# Minibinder variants against a Xanthomonadaceae DUF2147 domain-containing protein

The binder covers a stretch of β-sheet and an adjoining hydrophobic loop on its target, a DUF2147 domain-containing protein from Xanthomonadaceae. Valine, alanine, phenylalanine and isoleucine form the middle of this surface, and charged side chains line its rim. The 69-residue binder meets it with a short strand, nearby loops and helices.

Target sequence: MKLSKWVLLLGLLPAVAFAQSGPTGRWKTIDDETGRAKSIVEIRQLDDGSLSGTVVEILQSDRGPNPTCDRCTGANKDKPIQGMTILWGLRADGTNAWAGGTILDPSKGKTYRSKAQLIDNNRLGVSGCVAFICREQVWQRE

Starting binder sequence: EEIPEFDLEEVLSSPGFYLDPDGAPPIPIENAKDLRRAIREYMKGMSPEERREFMKELRELLREFKERQ

Modelled complex:
Amino acid sequence: MKLSKWVLLLGLLPAVAFAQSGPTGRWKTIDDETGRAKSIVEIRQLDDGSLSGTVVEILQSDRGPNPTCDRCTGANKDKPIQGMTILWGLRADGTNAWAGGTILDPSKGKTYRSKAQLIDNNRLGVSGCVAFICREQVWQRE
Amino acid sequence: EEIPEFDLEEVLSSPGFYLDPDGAPPIPIENAKDLRRAIREYMKGMSPEERREFMKELRELLREFKERQ
């Protein structure tokens, strides 16, 4: 059975990188000290309207190419960090802002209340909070 | 319970830290004395166990910044 020329044409279309807007897509997590990307997180909007972020690629690791969440509890215990959902439950909270979520730091196995703000099309401020004290990190669009 | 002496000055000098008052815009952290007072006020309604857990979580948040350096 011959492969359709239409299937090959669809497979040969260039991967045009459209300028993506909004919070979804692939984001580099940046080390504040070195300015280097540590991982890539893909943010998707789920059917319930919330945002979910999954580590899709590890770029730098002091623990080898396939680090695991050794300090996690529950379902994430000892699981590979690549493929792990580390951000969830964010919901729209004003213009270009999201709140009410949770972020997991897989190096510590710790979760924090999370907020996010789209600073511009290519910079996403992602925060972890304890009570009224927050820490923002700026992720860069890939 | 005493607020640990660690690193409130480091929080003030570090990028990315801010106060998140419920229902209001973020506020920059201006000095360690006012931050320590705000933490104490926040803890006043807590049991001793709740205070220990809160201080543990706060210490982890503050230390996490240091370990990313």
């Amino acid at each position: 059975m011959k492969l359709s020329k239409w299937v090959l044409l669809l497979g040969l279309l260039p991967a045009v990188a459209f300028a993506q807007s909004g919070p979804t897509g692939r984001w580099k997590t940046i080390d504040d000290e070195t300015g280097r990307a540590k991982s890539i997180v893909e943010i998707r909007q789920l059917d319930d309207g919330s945002l979910s972020g999954t580590v899709v690629e590890i770029l730098q690791s002091d623990r080898g190419p396939n680090p695991t969440c050794d300090r996690c509890t529950g379902a994430n215990k000892d699981k590979p960090i690549q493929g792990m959902t580390i951000l969830w439950g964010l919901r729209a909270d004003g213009t270009n802002a999201w709140a009410g979520g949770t972020i997991l730091d897989p190096s510590k196995g710790k979760t924090y209340r999370s907020k996010a703000q789209l600073i511009d099309n290519n910079r996403l401020g992602v925060s972890g909070c304890v009570a009224f004290i927050c820490r923002e990190q700026v992720w860069q669009r890939e | 319970e005493e607020i640990p002496e660690f690193d409130l000055e480091e929080v003030l000098s570090s990028p990315g830290f801010y106060l998140d008052p419920d229902g209001a815009p973020p506020i920059p952290i201006e000095n360690a004395k006012d931050l320590r007072r705000a933490i104490r006020e926040y803890m006043k309604g807590m049991s001793p166990e709740e205070r220990r857990e809160f201080m543990k979580e706060l210490r982890e948040l503050l230390r996490e910044f240091k370990e990313r350096q």

All structures and outcomes described here are model predictions, and none is an experimental measurement. Each step makes one or more changes to the template, meaning the best binder so far, and is compared with it.

## Phenylalanine in place of Tyr42

The binder bearing phenylalanine in place of Tyr42 is predicted to stick to the target about as well as the template. From the second helix, either ring rests on target Ala131 and Phe132, which suggests that the hydroxyl adds little. The starting design remains the template.

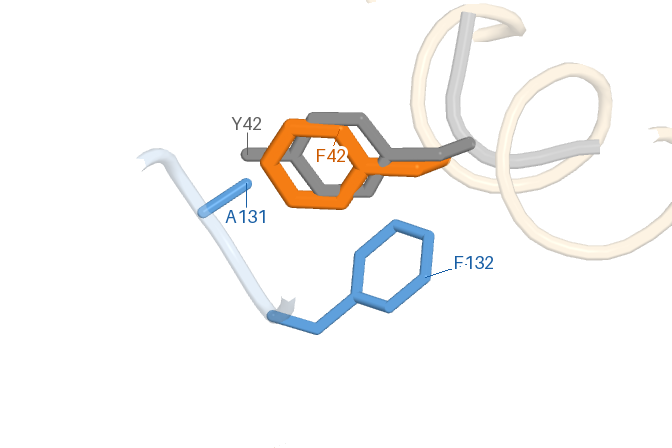
Phenylalanine in place of Tyr42 beside target Ala131 and Phe132, with the old side chain gray, the new one orange and target residues blue. Each close-up shows one of several predicted models, with close polar atoms joined by dashes; only those that persist from model to model count as bonds in the text.

## Glutamate in place of Asp20, tryptophan of Tyr42, arginine of Leu58 and histidine of Glu64

With these four changes, computed binding comes out weaker than for the template, and they are dropped. The variant cannot be placed reliably, so its contacts are unknown. In the template, binder Asp20 forms salt bridges with target Arg113 and Lys115, and binder Leu58 lies against target Ile133. Lengthening the acid or putting a charge on that hydrophobic spot could each be costly.

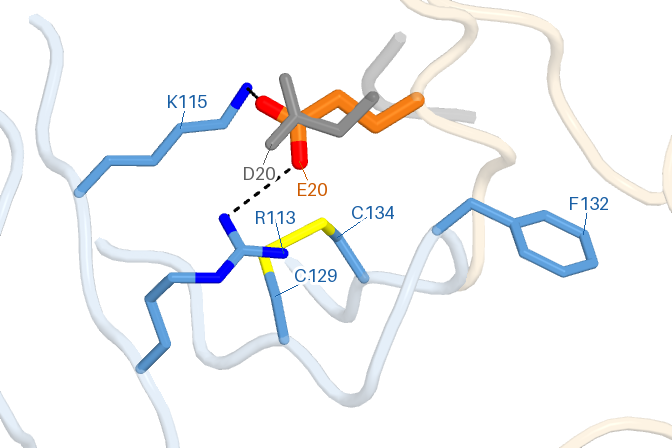
Glutamate in place of Asp20, with target Arg113, Lys115, Phe132 and Cys134.

## Leucine in place of Phe17

Predicted affinity with leucine in place of Phe17 is essentially unaltered. Both side chains reach from the binder's strand to target Arg135, so an aromatic ring seems unnecessary for this contact. The template keeps Phe17.

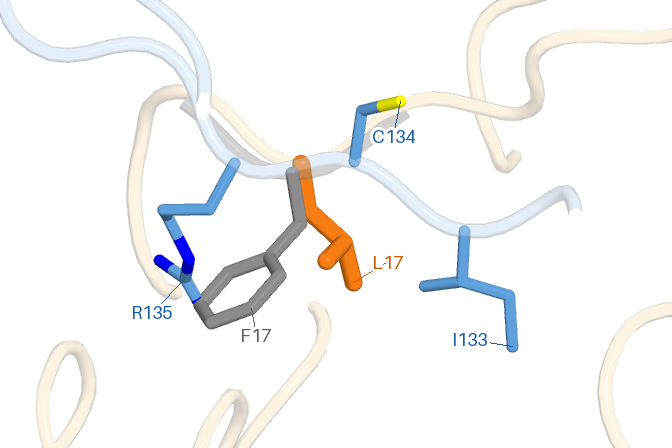
Leucine in place of Phe17, with target Ile133, Cys134 and Arg135.

## Serine in place of Gly16, glutamate of Leu35, lysine of Glu60 and isoleucine of Leu61

The binder bearing these changes is expected to stick far worse than the template, and none is kept. No dependable model of the complex emerges. In the template, binder Leu35 and Leu61 both cover target Ile133, while binder Glu60 lies against target Lys110. An acid beside the isoleucine and a lysine facing another lysine are plausible liabilities, though neither is tested alone.

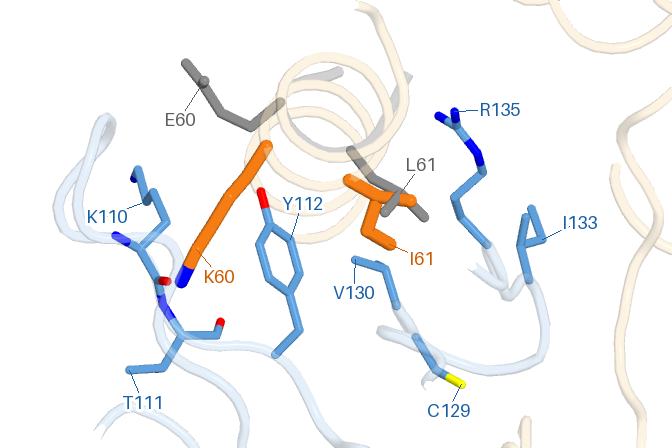
Isoleucine in place of Leu61 and lysine in place of Glu60, laid onto the template's pose near target Lys110, Tyr112, Val130 and Ile133.

## Tyrosine in place of Phe17, tryptophan of Tyr18, tyrosine of Asp20 and leucine of Phe54

With this set, modelled binding comes out much weaker than for the template, which stays. Binder Tyr18 and Asp20 ordinarily make backbone hydrogen bonds to target Cys134 and Phe132, and binder Phe54 covers target Val130 and Ala131. Bulkier side chains might disturb the backbone pairing, but the variant's position is too uncertain to tell.

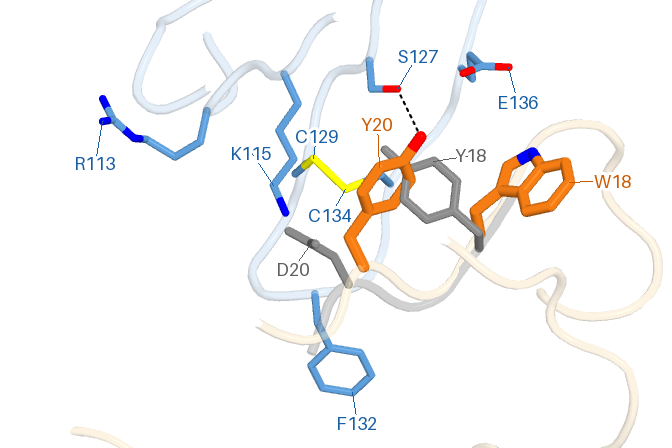
Tyrosine in place of Asp20 and tryptophan in place of Tyr18, with target Arg113, Lys115, Ser127, Phe132 and Cys134.

## Alanine in place of Asp20, phenylalanine of Leu58, and lysine of both Glu67 and Arg68

Predicted affinity for this combination is compromised. Binder Ala20 keeps the backbone bond to target Phe132 but gives up the salt bridges to Arg113 and Lys115. Position 58 loses target Ile133, position 67 loses its salt bridge to target Lys108, and position 68, marginal before, has no lasting contact. The binder also shifts, and its second helix loses some packing on the hydrophobic patch. No single change can be blamed, and all are dropped.

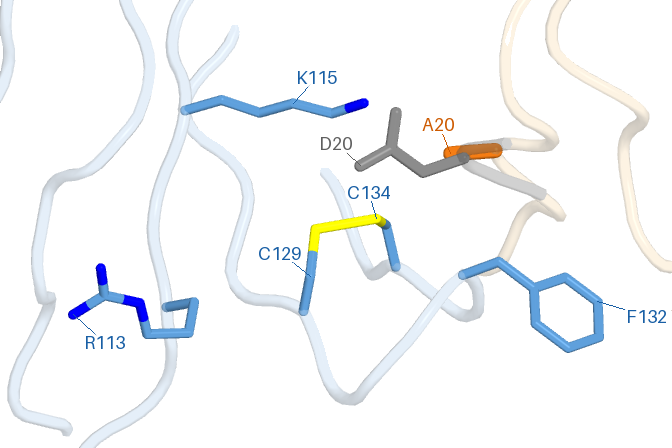
Alanine in place of Asp20, with target Arg113, Lys115, Phe132 and Cys134.

## Serine in place of Asp20

The binder bearing serine in place of Asp20 is computed to hold the target about as well as the template. This loop residue retains its backbone bond to target Phe132 and trades its salt bridges for a hydrogen bond to target Lys115. A small, neutral, polar group apparently suffices. The template is unchanged.

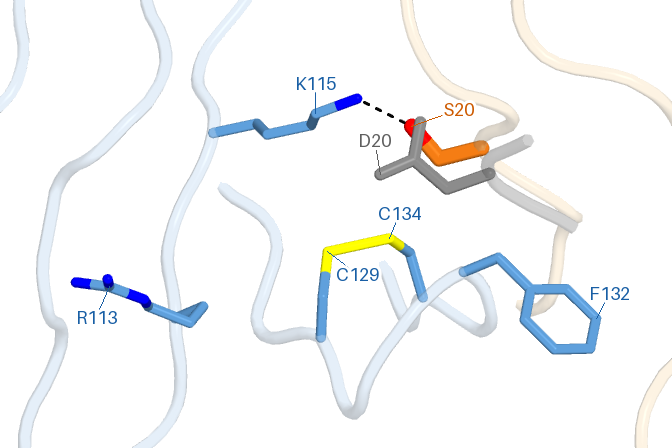
Serine in place of Asp20, with target Arg113, Lys115, Phe132 and Cys134.

## Threonine in place of Asp20

With threonine in place of Asp20, predicted binding comes out far stronger than for the template. Like serine, threonine forgoes the salt bridges and hydrogen-bonds to target Lys115 and the Phe132 backbone. Unlike serine, it also nestles against target Phe132 and Cys134. Nearby, binder Leu19 reaches target Ile133, binder Asp22 pairs with target Lys115, and binder Ala24 meets target Phe132.

Threonine differs from serine by one methyl group, which probably adds packing and may steady the loop. This variant becomes the template.

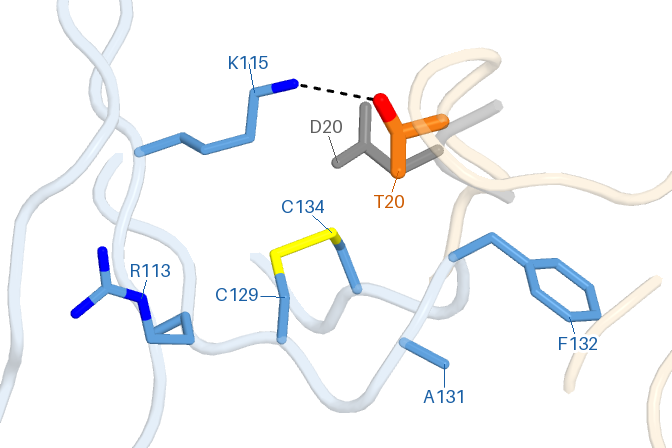
Threonine in place of Asp20, with target Arg113, Lys115, Ala131, Phe132 and Cys134.

## Phenylalanine in place of Leu61

Modelled affinity with phenylalanine in place of Leu61 is reduced. From the third helix, leucine touches target Tyr112, Val130 and Ile133, and the ring extends this to Gly128 and Cys134. Binder Pro15 gains a backbone hydrogen bond to target Arg135, but binder Leu19, Asp22 and Ala24 lose the contacts that arrived with Thr20. Fitting the ring may come at the loop's expense in this setting. Leu61 stays.

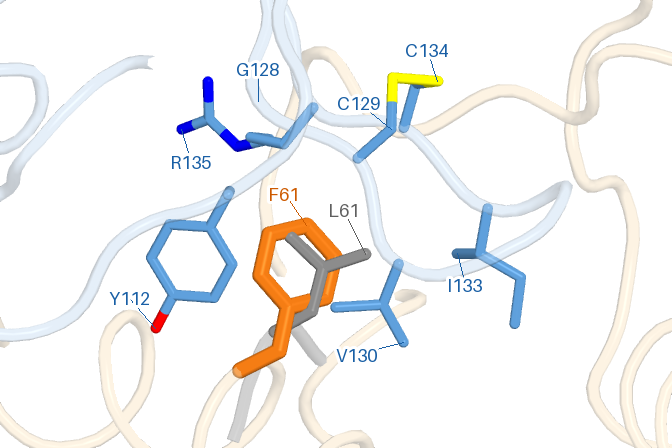
Phenylalanine in place of Leu61, with target Tyr112, Gly128, Val130, Ile133 and Cys134.

## Aspartate in place of Thr20, glutamate of Ala24, arginine of Lys56 and phenylalanine of Leu61

The binder bearing these four changes is predicted to stick about as well as the template. Binder Asp20 restores the salt bridges to target Arg113 and Lys115, and binder Phe61 again spreads to target Gly128 and Cys134. Position 24 loses its contact with target Phe132, while position 56 no longer holds a like charge near target Lys110. Gains and losses may cancel, and the template stands.

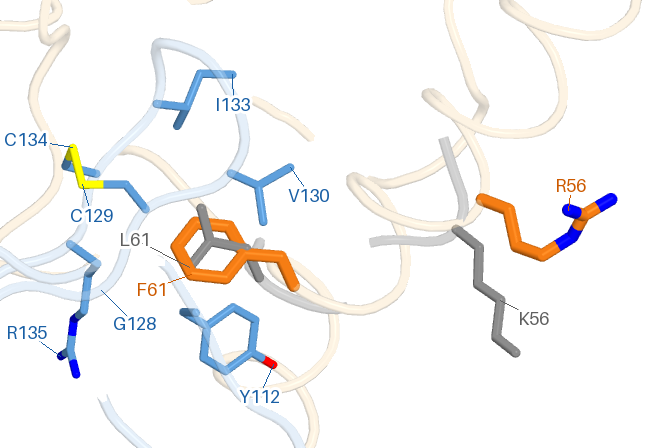
Phenylalanine in place of Leu61 and arginine in place of Lys56, with target Tyr112, Val130, Ile133 and Cys134.

## Methionine in place of Val11

With methionine in place of Val11, computed binding is about equal to the template's. Either residue reaches from the first helix to target Ile133, so the extra length seems to offer little. A salt bridge appears between binder Glu64 and target Arg135 without evident benefit. Val11 is retained.

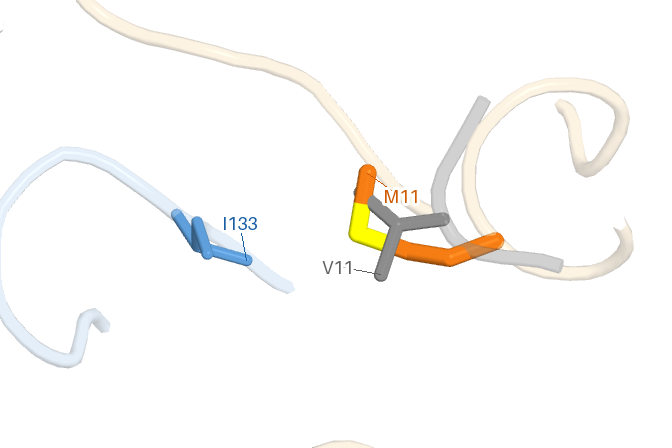
Methionine in place of Val11, with target Ile133.

## Aspartate in place of Thr20, phenylalanine of both Gly23 and Leu61, and arginine of Glu67

Predicted affinity for this set is improved. Where binder Gly23 only grazes target Phe132, the new ring lies against Arg113, Ala131 and Phe132. Binder Asp20 regains its salt bridges, and binder Phe61 adds target Gly128, Cys129, Cys134 and Arg135 to leucine's contacts. Position 67 just brushes target Glu33 before and after. Binder Pro26 and Ile29 close in on target Phe132 as binder Leu19 and Ala24 leave it.

Asp20 and Phe61 also occur together in a variant that only matches the template, so Phe23 is a plausible contributor, but no step isolates it. All four changes pass into the new template.

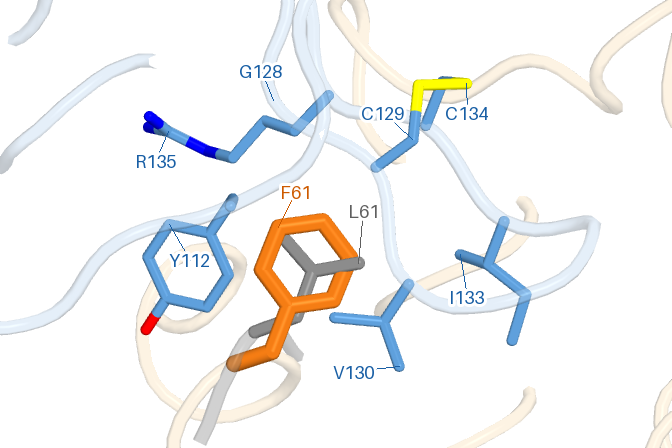
Phenylalanine in place of Leu61, with target Tyr112, Gly128, Cys129, Val130, Ile133, Cys134 and Arg135.

## Isoleucine in place of Leu35

The binder bearing isoleucine in place of Leu35 is expected to stick worse than the template. Leucine, on the second helix, sits against target Ile133, whereas isoleucine only skims it and Phe132. The two are equal in size, so branching closer to the backbone probably spoils the fit. Leu35 stays.

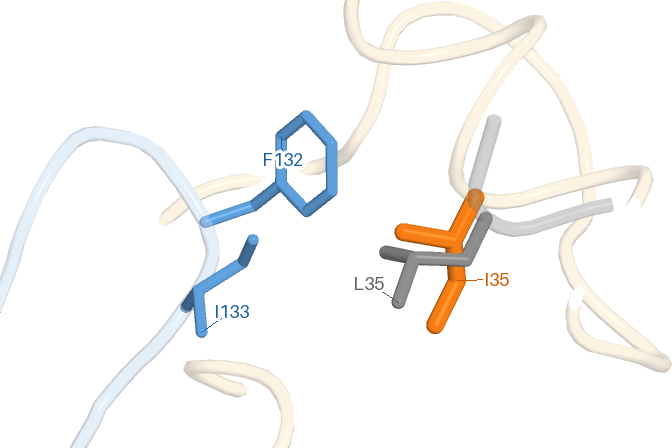
Isoleucine in place of Leu35, with target Phe132 and Ile133.

## Valine in place of Phe17, lysine of Tyr18, phenylalanine of Leu19 and glutamate of Phe23

With these changes, modelled binding comes out about level with the template. Binder Val17 loses the packing on target Ile133, while binder Phe19 turns a glancing contact into packing on target Phe132 and Ile133. Binder Lys18 keeps its backbone bond and exchanges a hydrogen bond to target Ser127 for a salt bridge to Glu136. Binder Glu23 still lies along target Arg113 and Phe132 but leaves Ala131. The new contacts may offset the lost ones, and the set is not adopted.

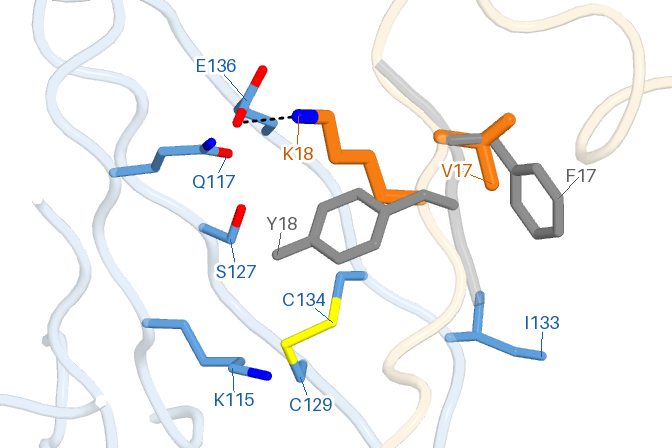
Lysine in place of Tyr18 and valine in place of Phe17, with target Ser127, Ile133, Cys134 and Glu136.

## Aspartate in place of Glu10

Computed affinity with aspartate in place of Glu10 is compromised. Neither residue makes a lasting contact with the target, so direct contacts do not explain the result, although binder Glu64 loses its salt bridge to target Lys108. Aspartate's lower helix propensity might unsettle the first helix. The template keeps Glu10.

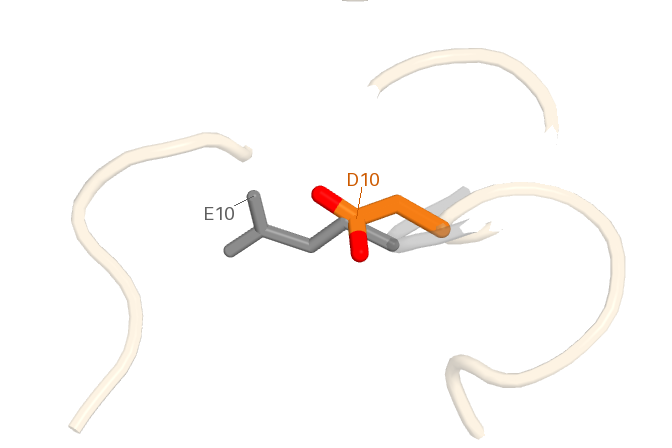
Aspartate in place of Glu10, with no target residue near enough to draw.

## Glycine in place of Pro25, methionine of Leu62, tyrosine of Phe65 and glutamate of Arg67

The binder bearing this set is predicted to hold the target less well than the template. Position 25 lets go of target Phe132, as do binder Pro26 and Ile29. On the third helix, positions 62 and 65 both lose target Ile133, though Tyr65 still meets target Arg135. Binder Glu67 gains a salt bridge to target Lys108, which apparently cannot make up for the lost hydrophobic cover. None of the changes is kept.

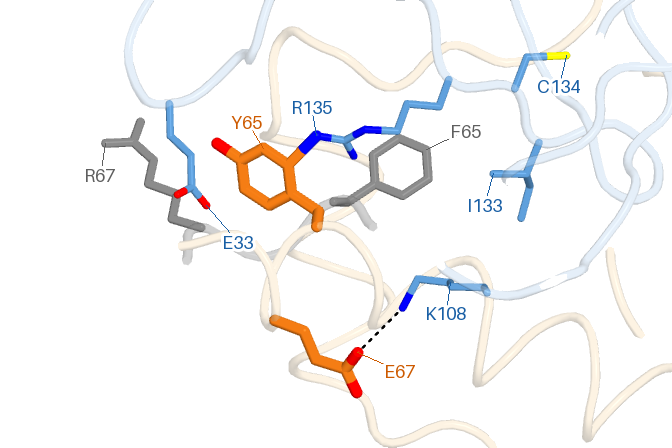
Tyrosine in place of Phe65 and glutamate in place of Arg67, with target Glu33, Lys108, Ile133 and Arg135.

## Glutamine in place of Tyr18

With glutamine in place of Tyr18, predicted binding is about equal to the template's. The backbone bond to target Cys134 persists, and the side chain's hydrogen bond moves from target Ser127 to Glu136, while packing around target Phe132 rearranges. Backbone pairing may matter more here than the ring. Tyr18 remains.

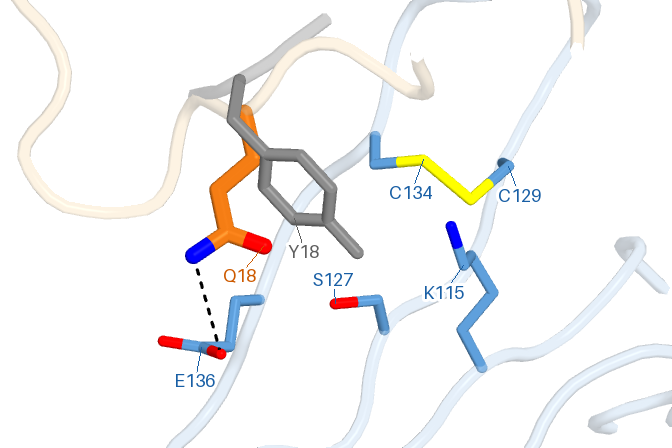
Glutamine in place of Tyr18, with target Ser127, Cys134 and Glu136.

## Aspartate in place of Gly16

Modelled affinity with aspartate in place of Gly16 is essentially unaltered. The backbone bond to target Glu136 survives, and the new acid sits near the like charge of target Asp32. Water may screen the repulsion at this loop position. The template keeps Gly16.

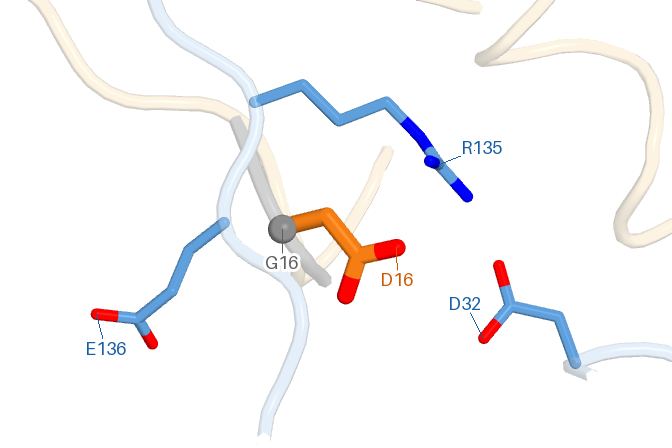
Aspartate in place of Gly16, with target Asp32, Arg135 and Glu136.

## Aspartate in place of Glu64

The binder bearing aspartate in place of Glu64 is expected to stick about as well as the template. From the third helix, either acid forms a salt bridge with target Lys108, makes a backbone hydrogen bond with Arg135 and sits near the like-charged Asp105. The shorter side chain loses its packing against the lysine, seemingly at little cost. Glu64 stays.

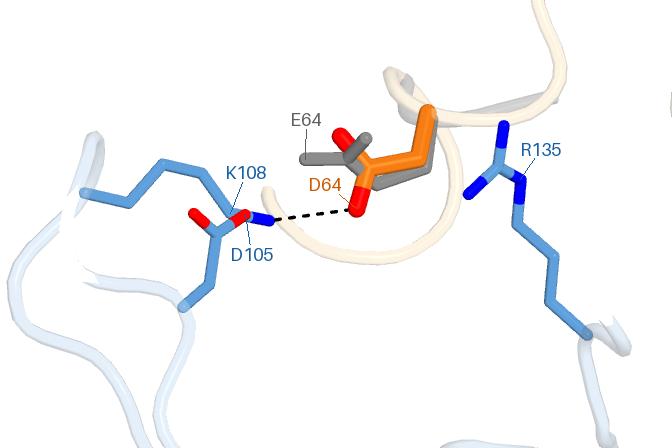
Aspartate in place of Glu64, with target Asp105, Lys108 and Arg135.

## The resulting design

The best design overall has phenylalanine in place of both Gly23 and Leu61, and arginine in place of Glu67. Position 20 passes through threonine and returns to aspartate. This binder is predicted to bind far better than the starting design, and its interface is modelled with confidence.

Final binder sequence: EEIPEFDLEEVLSSPGFYLDPDFAPPIPIENAKDLRRAIREYMKGMSPEERREFMKELREFLREFKRRQ

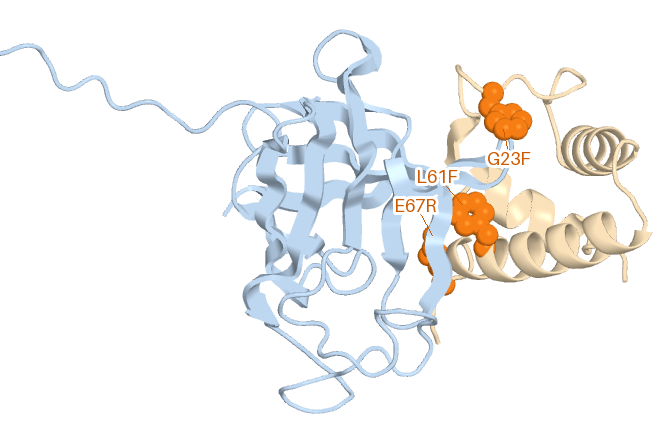
The whole final complex, with the target pale blue, the binder pale orange and the side chains that differ from the start as orange spheres.

## What this target wants from a binder

The predictions favor a binder that pairs its backbone with the target's strand and encloses the hydrophobic patch from target Val130 to Ile133. Binder positions 16, 18 and 20 supply the backbone bonds, to target Glu136, Cys134 and Phe132. Positions 16 to 18 tolerate some variety. Position 20 suits a small polar side chain that engages target Lys115: threonine is the best single change there, though it is untested in the final design, and aspartate and serine also serve.

Around the patch, the predictions favor well-fitted hydrophobic side chains. Binder Phe23, Pro25, Pro26, Ile29 and an aromatic ring at 42 surround target Phe132, while binder Leu35, Phe61, Leu62 and Phe65 cover target Ile133. Phe61 depends on its company, since alone it lowers predicted affinity despite touching more of the target. At the rim, acids at binder positions 22, 60 and 64 complement target Lys115, Lys110 and Lys108.

The clearest things to avoid are isoleucine at binder position 35 and aspartate at 10, each of which weakens predicted binding by itself. With less certainty, because they occur only in combinations, the predictions also disfavor charges at 35 or 58, a bulky residue at 20, and changes that strip cover from target Phe132 and Ile133.